User: What is the target here? Its sequence is: MPVQAGFVYVIGCADARGYVTYVGWTVDLDRRLARHNAGTGAKSTRGRVWSLLYAERLGDRRAAMSREWNLKRDRALRRRLALAAQGLG
The starting nanobody is: EVQLVESGGGVVQPGGSLRLSCAASGFTSSIVMMYWYRQAAGIERELIASITRGGVEYYVDSVKGRFTISRDNSENTMYLQMNSLRAEDTGLYYCASLPAVRGGGGSRFVEYWGQGTLVTVSS

A model of the two together, with the target as the first chain:
């Protein structure tokens, strides 16, 4: 099957102020999560230990970026992911 | 060896129901995501529903309200309850999973796919 993949993902982390999530996209999920946890992923993810809460492979980069945009806006889904990660859902 | 085996496909009339199952075996780590994809003739495989280890469900608009995904983490089995089936739901339904696998000083994520189970909705 021909596949060019992008992953859209949600990572989560417990913080002193509560549970936080971050939405991103990547062509290499393993490397991207490792960079977040090493403090080289993004400013907002620096200094935290992140767990993968959700991931979705999409057929191309445009679809992944579009889905990322929609996921960033889907506060209900991200809230459910955060609650489930904390055992509150 | 890692395996995903789908079952429950068949022929059903419009408005009918089917329940698909996906049995996962051979996994040694937790499965972060499980998915159902569908492929109609001449169309690329599309995601229709997914569920996280924590039980958070996602559905595409075309199946929302009609399909229900669930998983039994103790059995590593996922289900798709399909109600109010329509002709456009006809296709090959694939189970997929995303376990976390240790490697290289961190987690690795490798997708696994089943072989598919056929659903035909026709009068």
């Amino acid at each position: 099957m021909p596949v060019q993949a992008g992953f859209v993902y949600v990572i989560g982390c417990a913080d002193a102020r509560g549970y936080v999530t971050y939405v991103g996209w990547t062509v290499d999920l393993d490397r991207r999560l490792a960079r977040h946890n090493a403090g080289t992923g993004a400013k907002s993810t620096r200094g935290r230990v992140w767990s993968l809460l959700y991931a979705e492979r999409l057929g191309d980069r445009r679809a992944a970026m579009s889905r990322e945009w929609n996921l960033k806006r889907d506060r209900a889904l991200r809230r459910r992911l955060a609650l489930a990660a904390q055992g509150l859902g | 060896e890692v395996q995903l085996v789908e079952s429950g496909g068949g022929v059903v009339q419009p408005g009918g129901s089917l329940r698909l199952s996906c049995a996962a075996s051979g996994f040694t780590s937790s499965i972060v995501m499980m998915y159902w994809y569908r492929q109609a003739a001449g169309i690329e495989r599309e995601l229709i529903a997914s569920i996280t280890r924590g039980g958070v469900e996602y559905y595409v608009d075309s199946v929302k309200g009609r399909f229900t995904i669930s998983r039994d983490n103790s059995e590593n089995t996922m289900y798709l309850q399909m109600n109010s089936l329509r002709a456009e739901d006809t296709g090959l339904y694939y189970c997929a999973s995303l376990p976390a696998v240790r490697g290289g000083g961190g987690s690795r994520f490798v997708e696994y796919w089943g072989q598919g189970t056929l659903v035909t909705v026709s009068s």

Expert: It is a GIY-YIG domain-containing protein from Alphaproteobacteria, possibly just one domain of it. The modelled site spans strand residues, including Phe7 and Leu52 through Arg57, and helical residues such as Leu29, Asp30, Leu33, Arg80 and Leu81. Numbering runs sequentially along each chain, without an antibody scheme. All structures and outcomes here are computed predictions, plausible but untested by experiment.

User: Would you estimate that changing the binder's valine 56 to threonine, leucine 98 to isoleucine and phenylalanine 109 to isoleucine strengthens, weakens or preserves binding?

Expert: Weakens it greatly, by this estimate. Originally, Val56 rests against target Arg80 and Leu81, Phe109 covers target Leu29, Leu33 and Leu52, and Leu98 only grazes the surface. The variant cannot be placed reliably, and no single replacement can be blamed. The start remains the baseline.

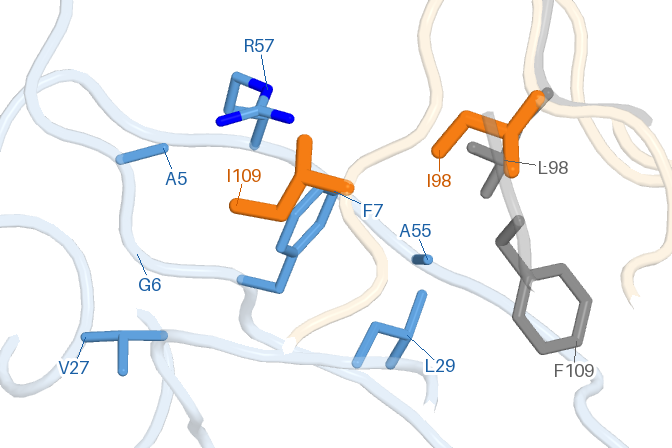
Isoleucines 98 and 109 are overlaid on the earlier pose near target Phe7, Leu29 and Ala55, with old side chains gray, new ones orange and target residues blue. Each close-up shows one of several predicted models, with close polar atoms joined by dashes; only those that persist from model to model count as bonds in the text.

User: Is leucine 98 to tyrosine a gain, a loss or neutral for binding?

Expert: A large predicted loss. Leu98 lightly brushes target Leu29, Leu52 and Ala55, whereas tyrosine leaves no dependable binding arrangement. Its larger ring may not fit in this sequence context.

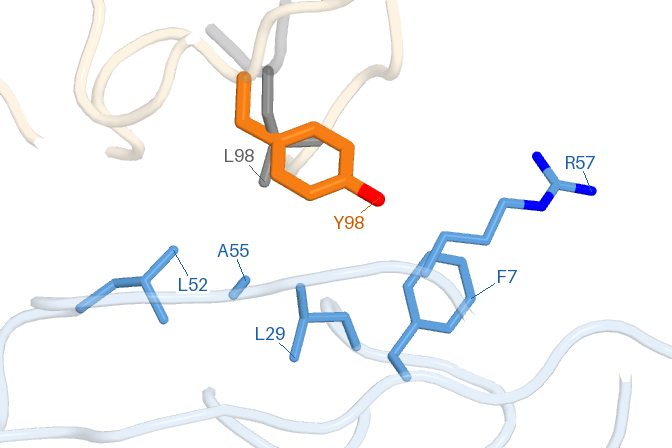
Leucine 98 to tyrosine is shown near target Phe7, Leu29, Leu52 and Ala55.

User: How would binding shift with tyrosine 58 to phenylalanine, arginine 108 to lysine and glutamate 111 to tyrosine?

Expert: It is predicted to weaken sharply. In the baseline, Tyr58 meets target Arg67, Arg108 meets target Asp30, and Glu111 forms a salt bridge with target Arg57. Losing that charge pair is a plausible cause, but the replacements come together and the variant's placement is uncertain.

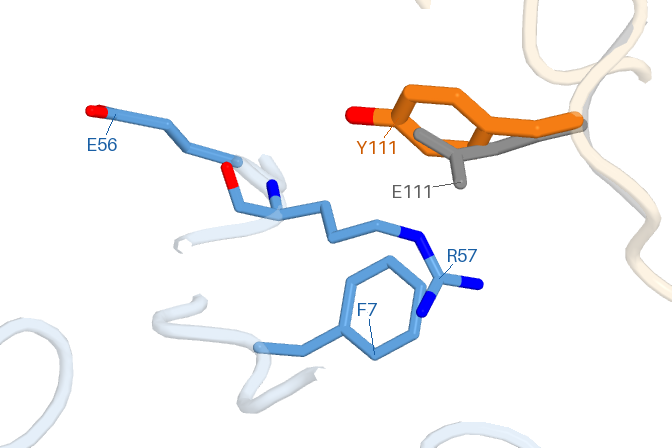
Glutamate 111 to tyrosine is overlaid on the earlier pose beside target Phe7, Glu56 and Arg57.

User: Does arginine 108 to lysine alone strengthen, weaken or preserve binding?

Expert: Preserves it, by this estimate. Either positive side chain lies against the target's negative Asp30, which suggests the preceding loss involves the other replacements. The baseline keeps arginine.

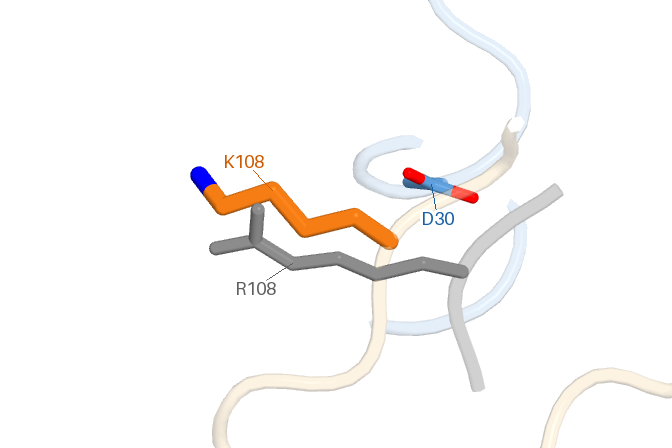
Arginine 108 to lysine is shown beside target Asp30.

User: How would you label methionine 33 to glutamine, threonine 52 to glycine and glycine 54 to leucine together?

Expert: A large predicted loss. Binder Met33, in CDR1, lies against target Tyr54 and Ala55, while binder Thr52 and Gly54 make only glancing contact. No reliable complex emerges afterward. Added polarity at 33 or altered CDR2 flexibility could contribute.

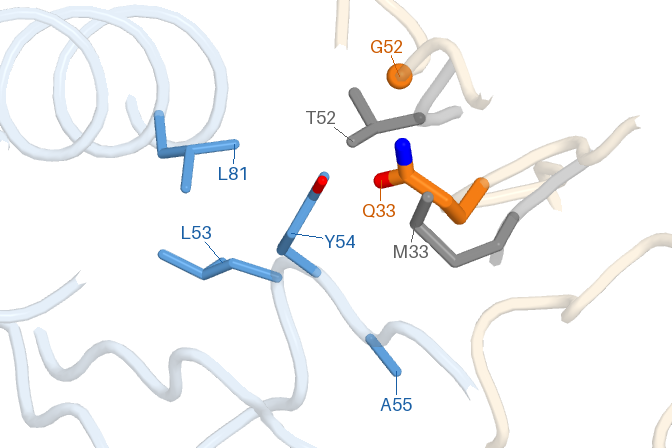
Methionine 33 to glutamine and threonine 52 to glycine appear near target Leu53, Tyr54, Ala55 and Leu81.

User: What happens to binding with tyrosine 58 to threonine, leucine 98 to tyrosine and proline 99 to serine?

Expert: It is expected to strengthen, and this variant becomes the baseline. Position 58 trades target Arg67 for Leu77, and Tyr98 settles against target Leu29 and Leu52. Position 99 has no steady contact either way. Meanwhile, Phe109 loses target Leu29 and Glu111 loses target Phe7. Since Tyr98 alone is unfavorable, its companions apparently accommodate it. Removing proline might relax CDR3, but that effect is not separated from Thr58's.

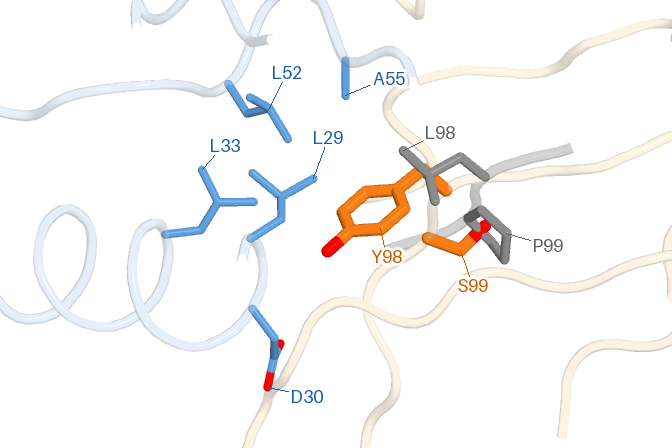
Leucine 98 to tyrosine and proline 99 to serine appear near target Leu29, Asp30 and Leu52.

User: What is your estimate for valine 110 to threonine?

Expert: Binding is preserved, by this estimate. Neither side chain steadily touches the target, so the added hydroxyl seems to matter little. Valine stays.

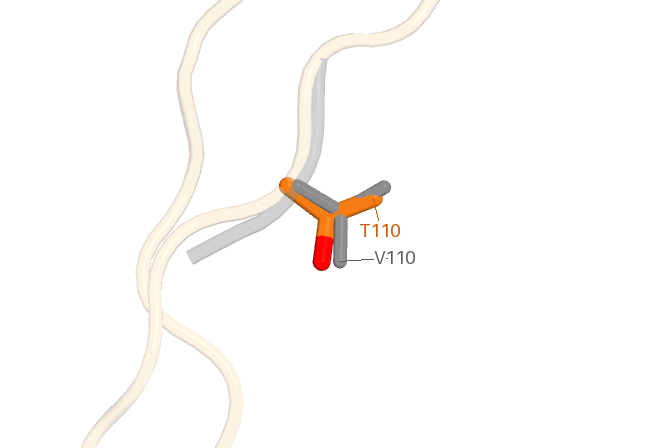
Valine 110 to threonine is shown with no target residue close enough to draw.

User: Label glutamate 57 to aspartate, phenylalanine 109 to asparagine and glutamate 111 to lysine as gain, loss or neutral.

Expert: Loss, and a large one in the prediction. Binder Glu57 and Phe109 make backbone hydrogen bonds with target Arg80 and Asp30 respectively, and Glu111 pairs with target Arg57. The variant has no trustworthy placement. Lysine could repel that arginine, and asparagine may suit the target's leucines poorly, though neither effect is isolated.

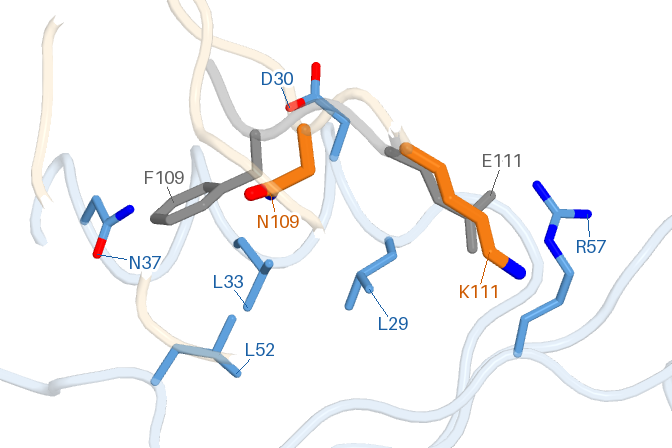
Phenylalanine 109 to asparagine and glutamate 111 to lysine are overlaid on the earlier pose near target Leu33, Leu52 and Arg57.

User: How would binding shift if the binder took on tyrosine 35 to glutamine?

Expert: It is predicted to strengthen, so Gln35 joins the baseline. Both residues hydrogen-bond to the backbone of target Ala55. With glutamine, framework Tyr37 gains a hydrogen bond to the backbone of target Arg57, while Arg108 and Glu111 gain contact with target Asp30 and Phe7 respectively. The slimmer side chain may let its neighbors approach more closely.

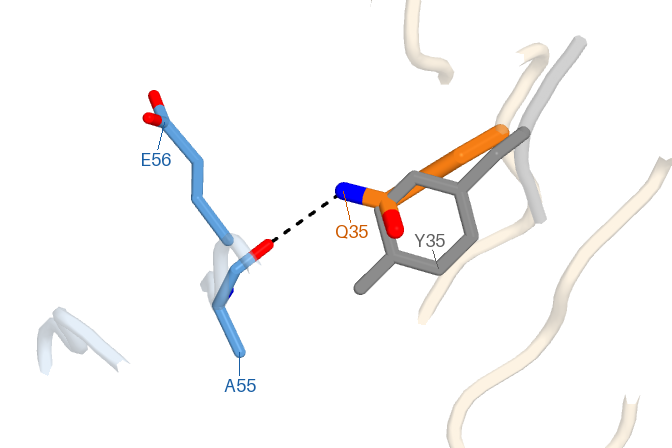
Tyrosine 35 to glutamine is shown beside target Ala55 and Glu56.

User: Does serine 50 to alanine strengthen, weaken or preserve binding?

Expert: Preserves it, by this estimate. Both small CDR2 residues just skim target Tyr54, so the hydroxyl appears dispensable. The baseline keeps serine.

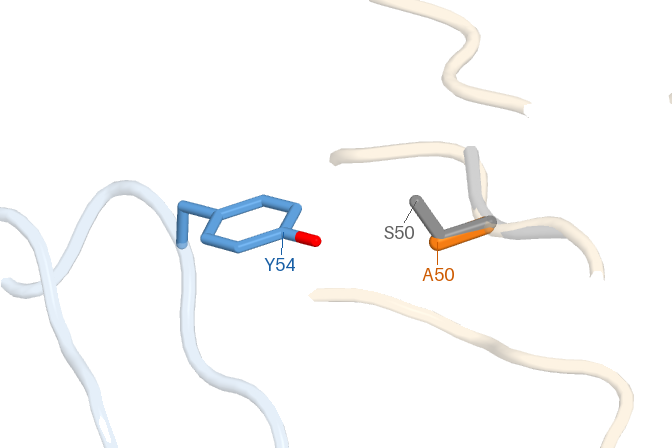
Serine 50 to alanine is shown beside target Tyr54.

User: Is combining threonine 58 to tryptophan, tyrosine 98 to valine and arginine 108 to lysine a gain, a loss or neutral?

Expert: A large computed loss. Position 58 switches from target Leu77 to Arg67. Val98 gives up the contacts Tyr98 now makes with target Phe7, Leu29 and Ala55, and Lys108 lacks arginine's current salt bridge to target Asp30. Binder Ser50 gains contact with target Tyr54, but Val32 and Arg53 lose target Leu52 and Leu88 respectively. The damage may have several sources.

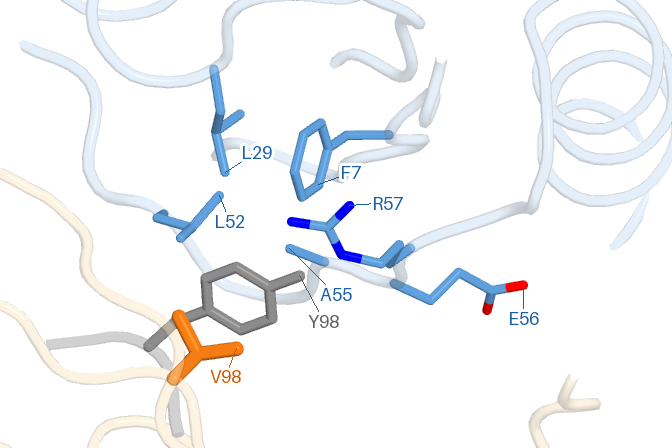
Tyrosine 98 to valine is shown near target Phe7, Leu29 and Ala55.

User: How would binding respond to glutamine 35 to methionine, valine 56 to tyrosine and glutamate 57 to tyrosine?

Expert: It is predicted to weaken greatly, with no convincing docked arrangement. Methionine cannot reproduce Gln35's hydrogen bond to target Ala55. The rings might also crowd the target helix around Arg80, where binder Val56 and Glu57 sit. Either explanation remains an inference.

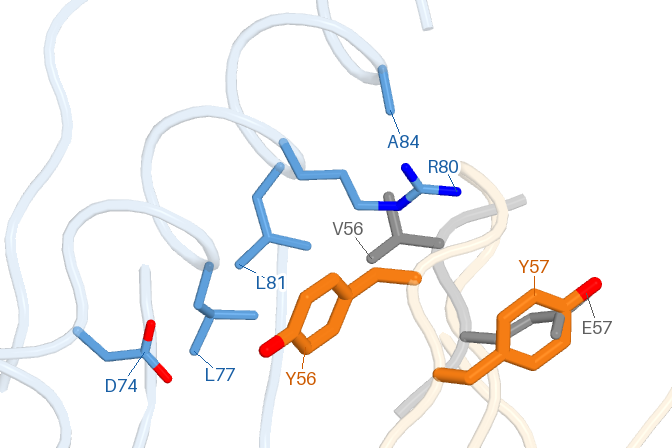
Valine 56 to tyrosine and glutamate 57 to tyrosine appear near target Leu77, Arg80 and Leu81.

User: What is your estimate for valine 56 to glutamine?

Expert: It weakens binding, by this estimate. Gln56 still touches target Arg80 and Leu81, but its CDR2 neighbors suffer: Arg53 loses target Leu88, Glu57 loses its backbone hydrogen bond to target Arg80, and Thr58 loses target Leu77. Compact, nonpolar valine seems to seat this loop better, and it stays.

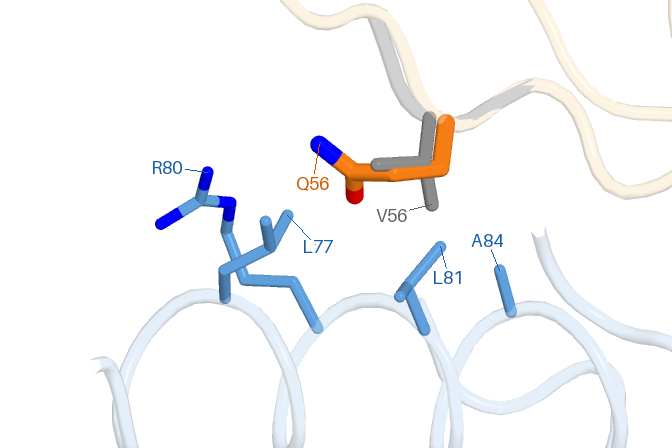
Valine 56 to glutamine is shown near target Leu77, Arg80, Leu81 and Ala84.

User: Which label fits serine 50 to glycine?

Expert: Neutral, as modelled. The faint contact with target Tyr54 disappears at no evident cost, suggesting that this side chain contributes little. The baseline is unchanged.

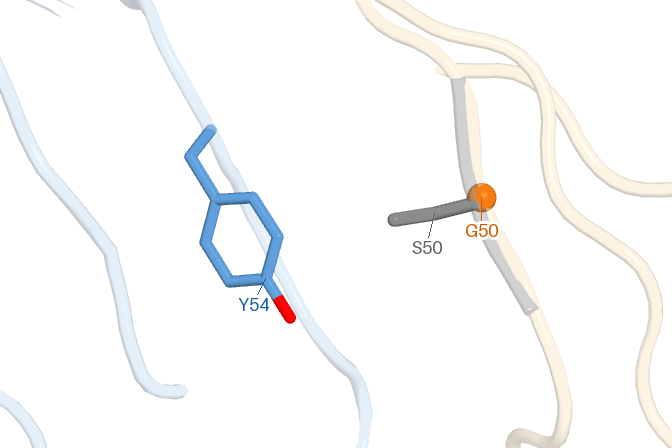
Serine 50 to glycine is shown beside target Tyr54.

User: How would binding shift with phenylalanine 109 to valine?

Expert: It is expected to strengthen, and Val109 enters the baseline. Valine keeps the contacts with target Leu33 and Leu52 and the backbone hydrogen bond to Asp30, while adding Leu29. A smaller hydrophobic group may nestle better among these leucines now that binder Tyr98 shares the patch.

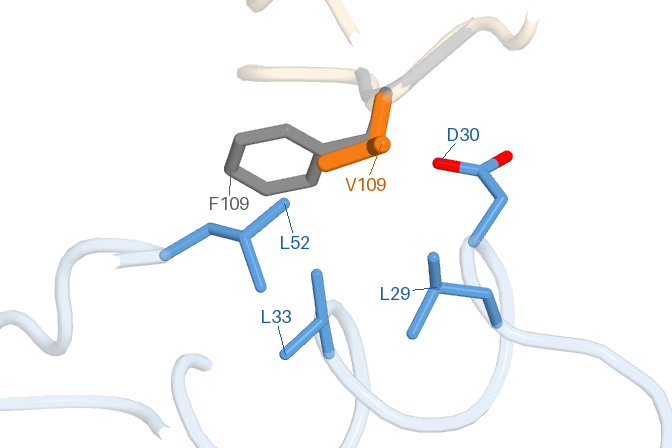
Phenylalanine 109 to valine is shown near target Leu29, Asp30, Leu33 and Leu52.

User: Does tyrosine 98 to serine strengthen, weaken or preserve binding?

Expert: Weakens it, by this estimate. Tyr98 lies against target Phe7, Leu29 and Ala55, whereas serine scarcely reaches Leu52 and Ala55. Binder Trp113 gains contact with target Arg57, but Arg53 loses target Leu88. Serine is probably too short and polar to cover this patch, so tyrosine stays.

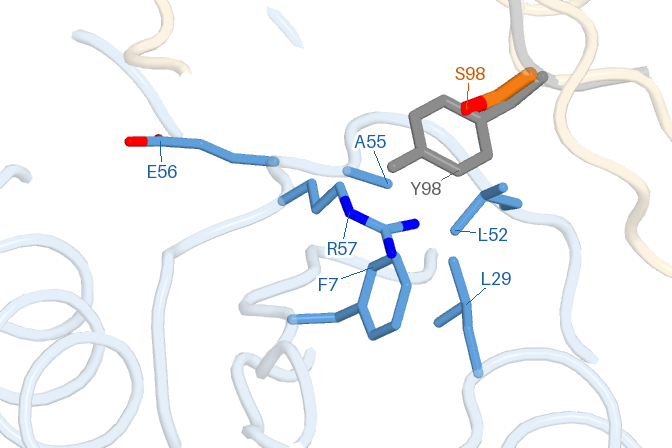
Tyrosine 98 to serine is shown near target Phe7, Leu29, Leu52 and Ala55.

User: Which design is best overall?

Expert: The variant carrying Gln35, Thr58, Tyr98, Ser99 and Val109, which is predicted to bind far better than the start. Its sequence is: EVQLVESGGGVVQPGGSLRLSCAASGFTSSIVMMQWYRQAAGIERELIASITRGGVETYVDSVKGRFTISRDNSENTMYLQMNSLRAEDTGLYYCASYSAVRGGGGSRVVEYWGQGTLVTVSS

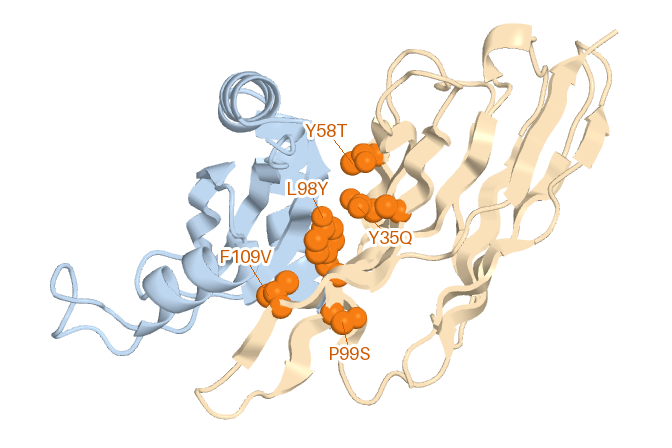
The final complex shows the target in pale blue and the binder in pale orange, with side chains that differ from the start as orange spheres.

User: What does this target want from a binder?

Expert: The predictions favor hydrophobic coverage of the target's Phe7 and leucine patch by CDR3: compact valine at 109 and tyrosine at 98, the latter accompanied by Thr58 and Ser99. Complementary charges flank it, with binder Arg108 pairing with target Asp30 and Glu111 with target Arg57.

Along the target strand from Tyr54 to Arg57, they favor nonpolar contact from binder Met33 and Leu47, plus hydrogen bonds from Gln35 and Tyr37 to the target backbone. Against the helix around target Arg80, the preferred design uses small Val56 and Thr58, with a backbone hydrogen bond from Glu57. Binder positions 50 and 110 tolerate the modest replacements tried.

The predictions argue against glutamine at 56, serine at 98, and tyrosine at 98 without its companions. Less certainly, because the evidence comes from combined replacements, they discourage bulky rings at 56 and 57, polar residues at 33 or 109, and losing the negative charge at 111.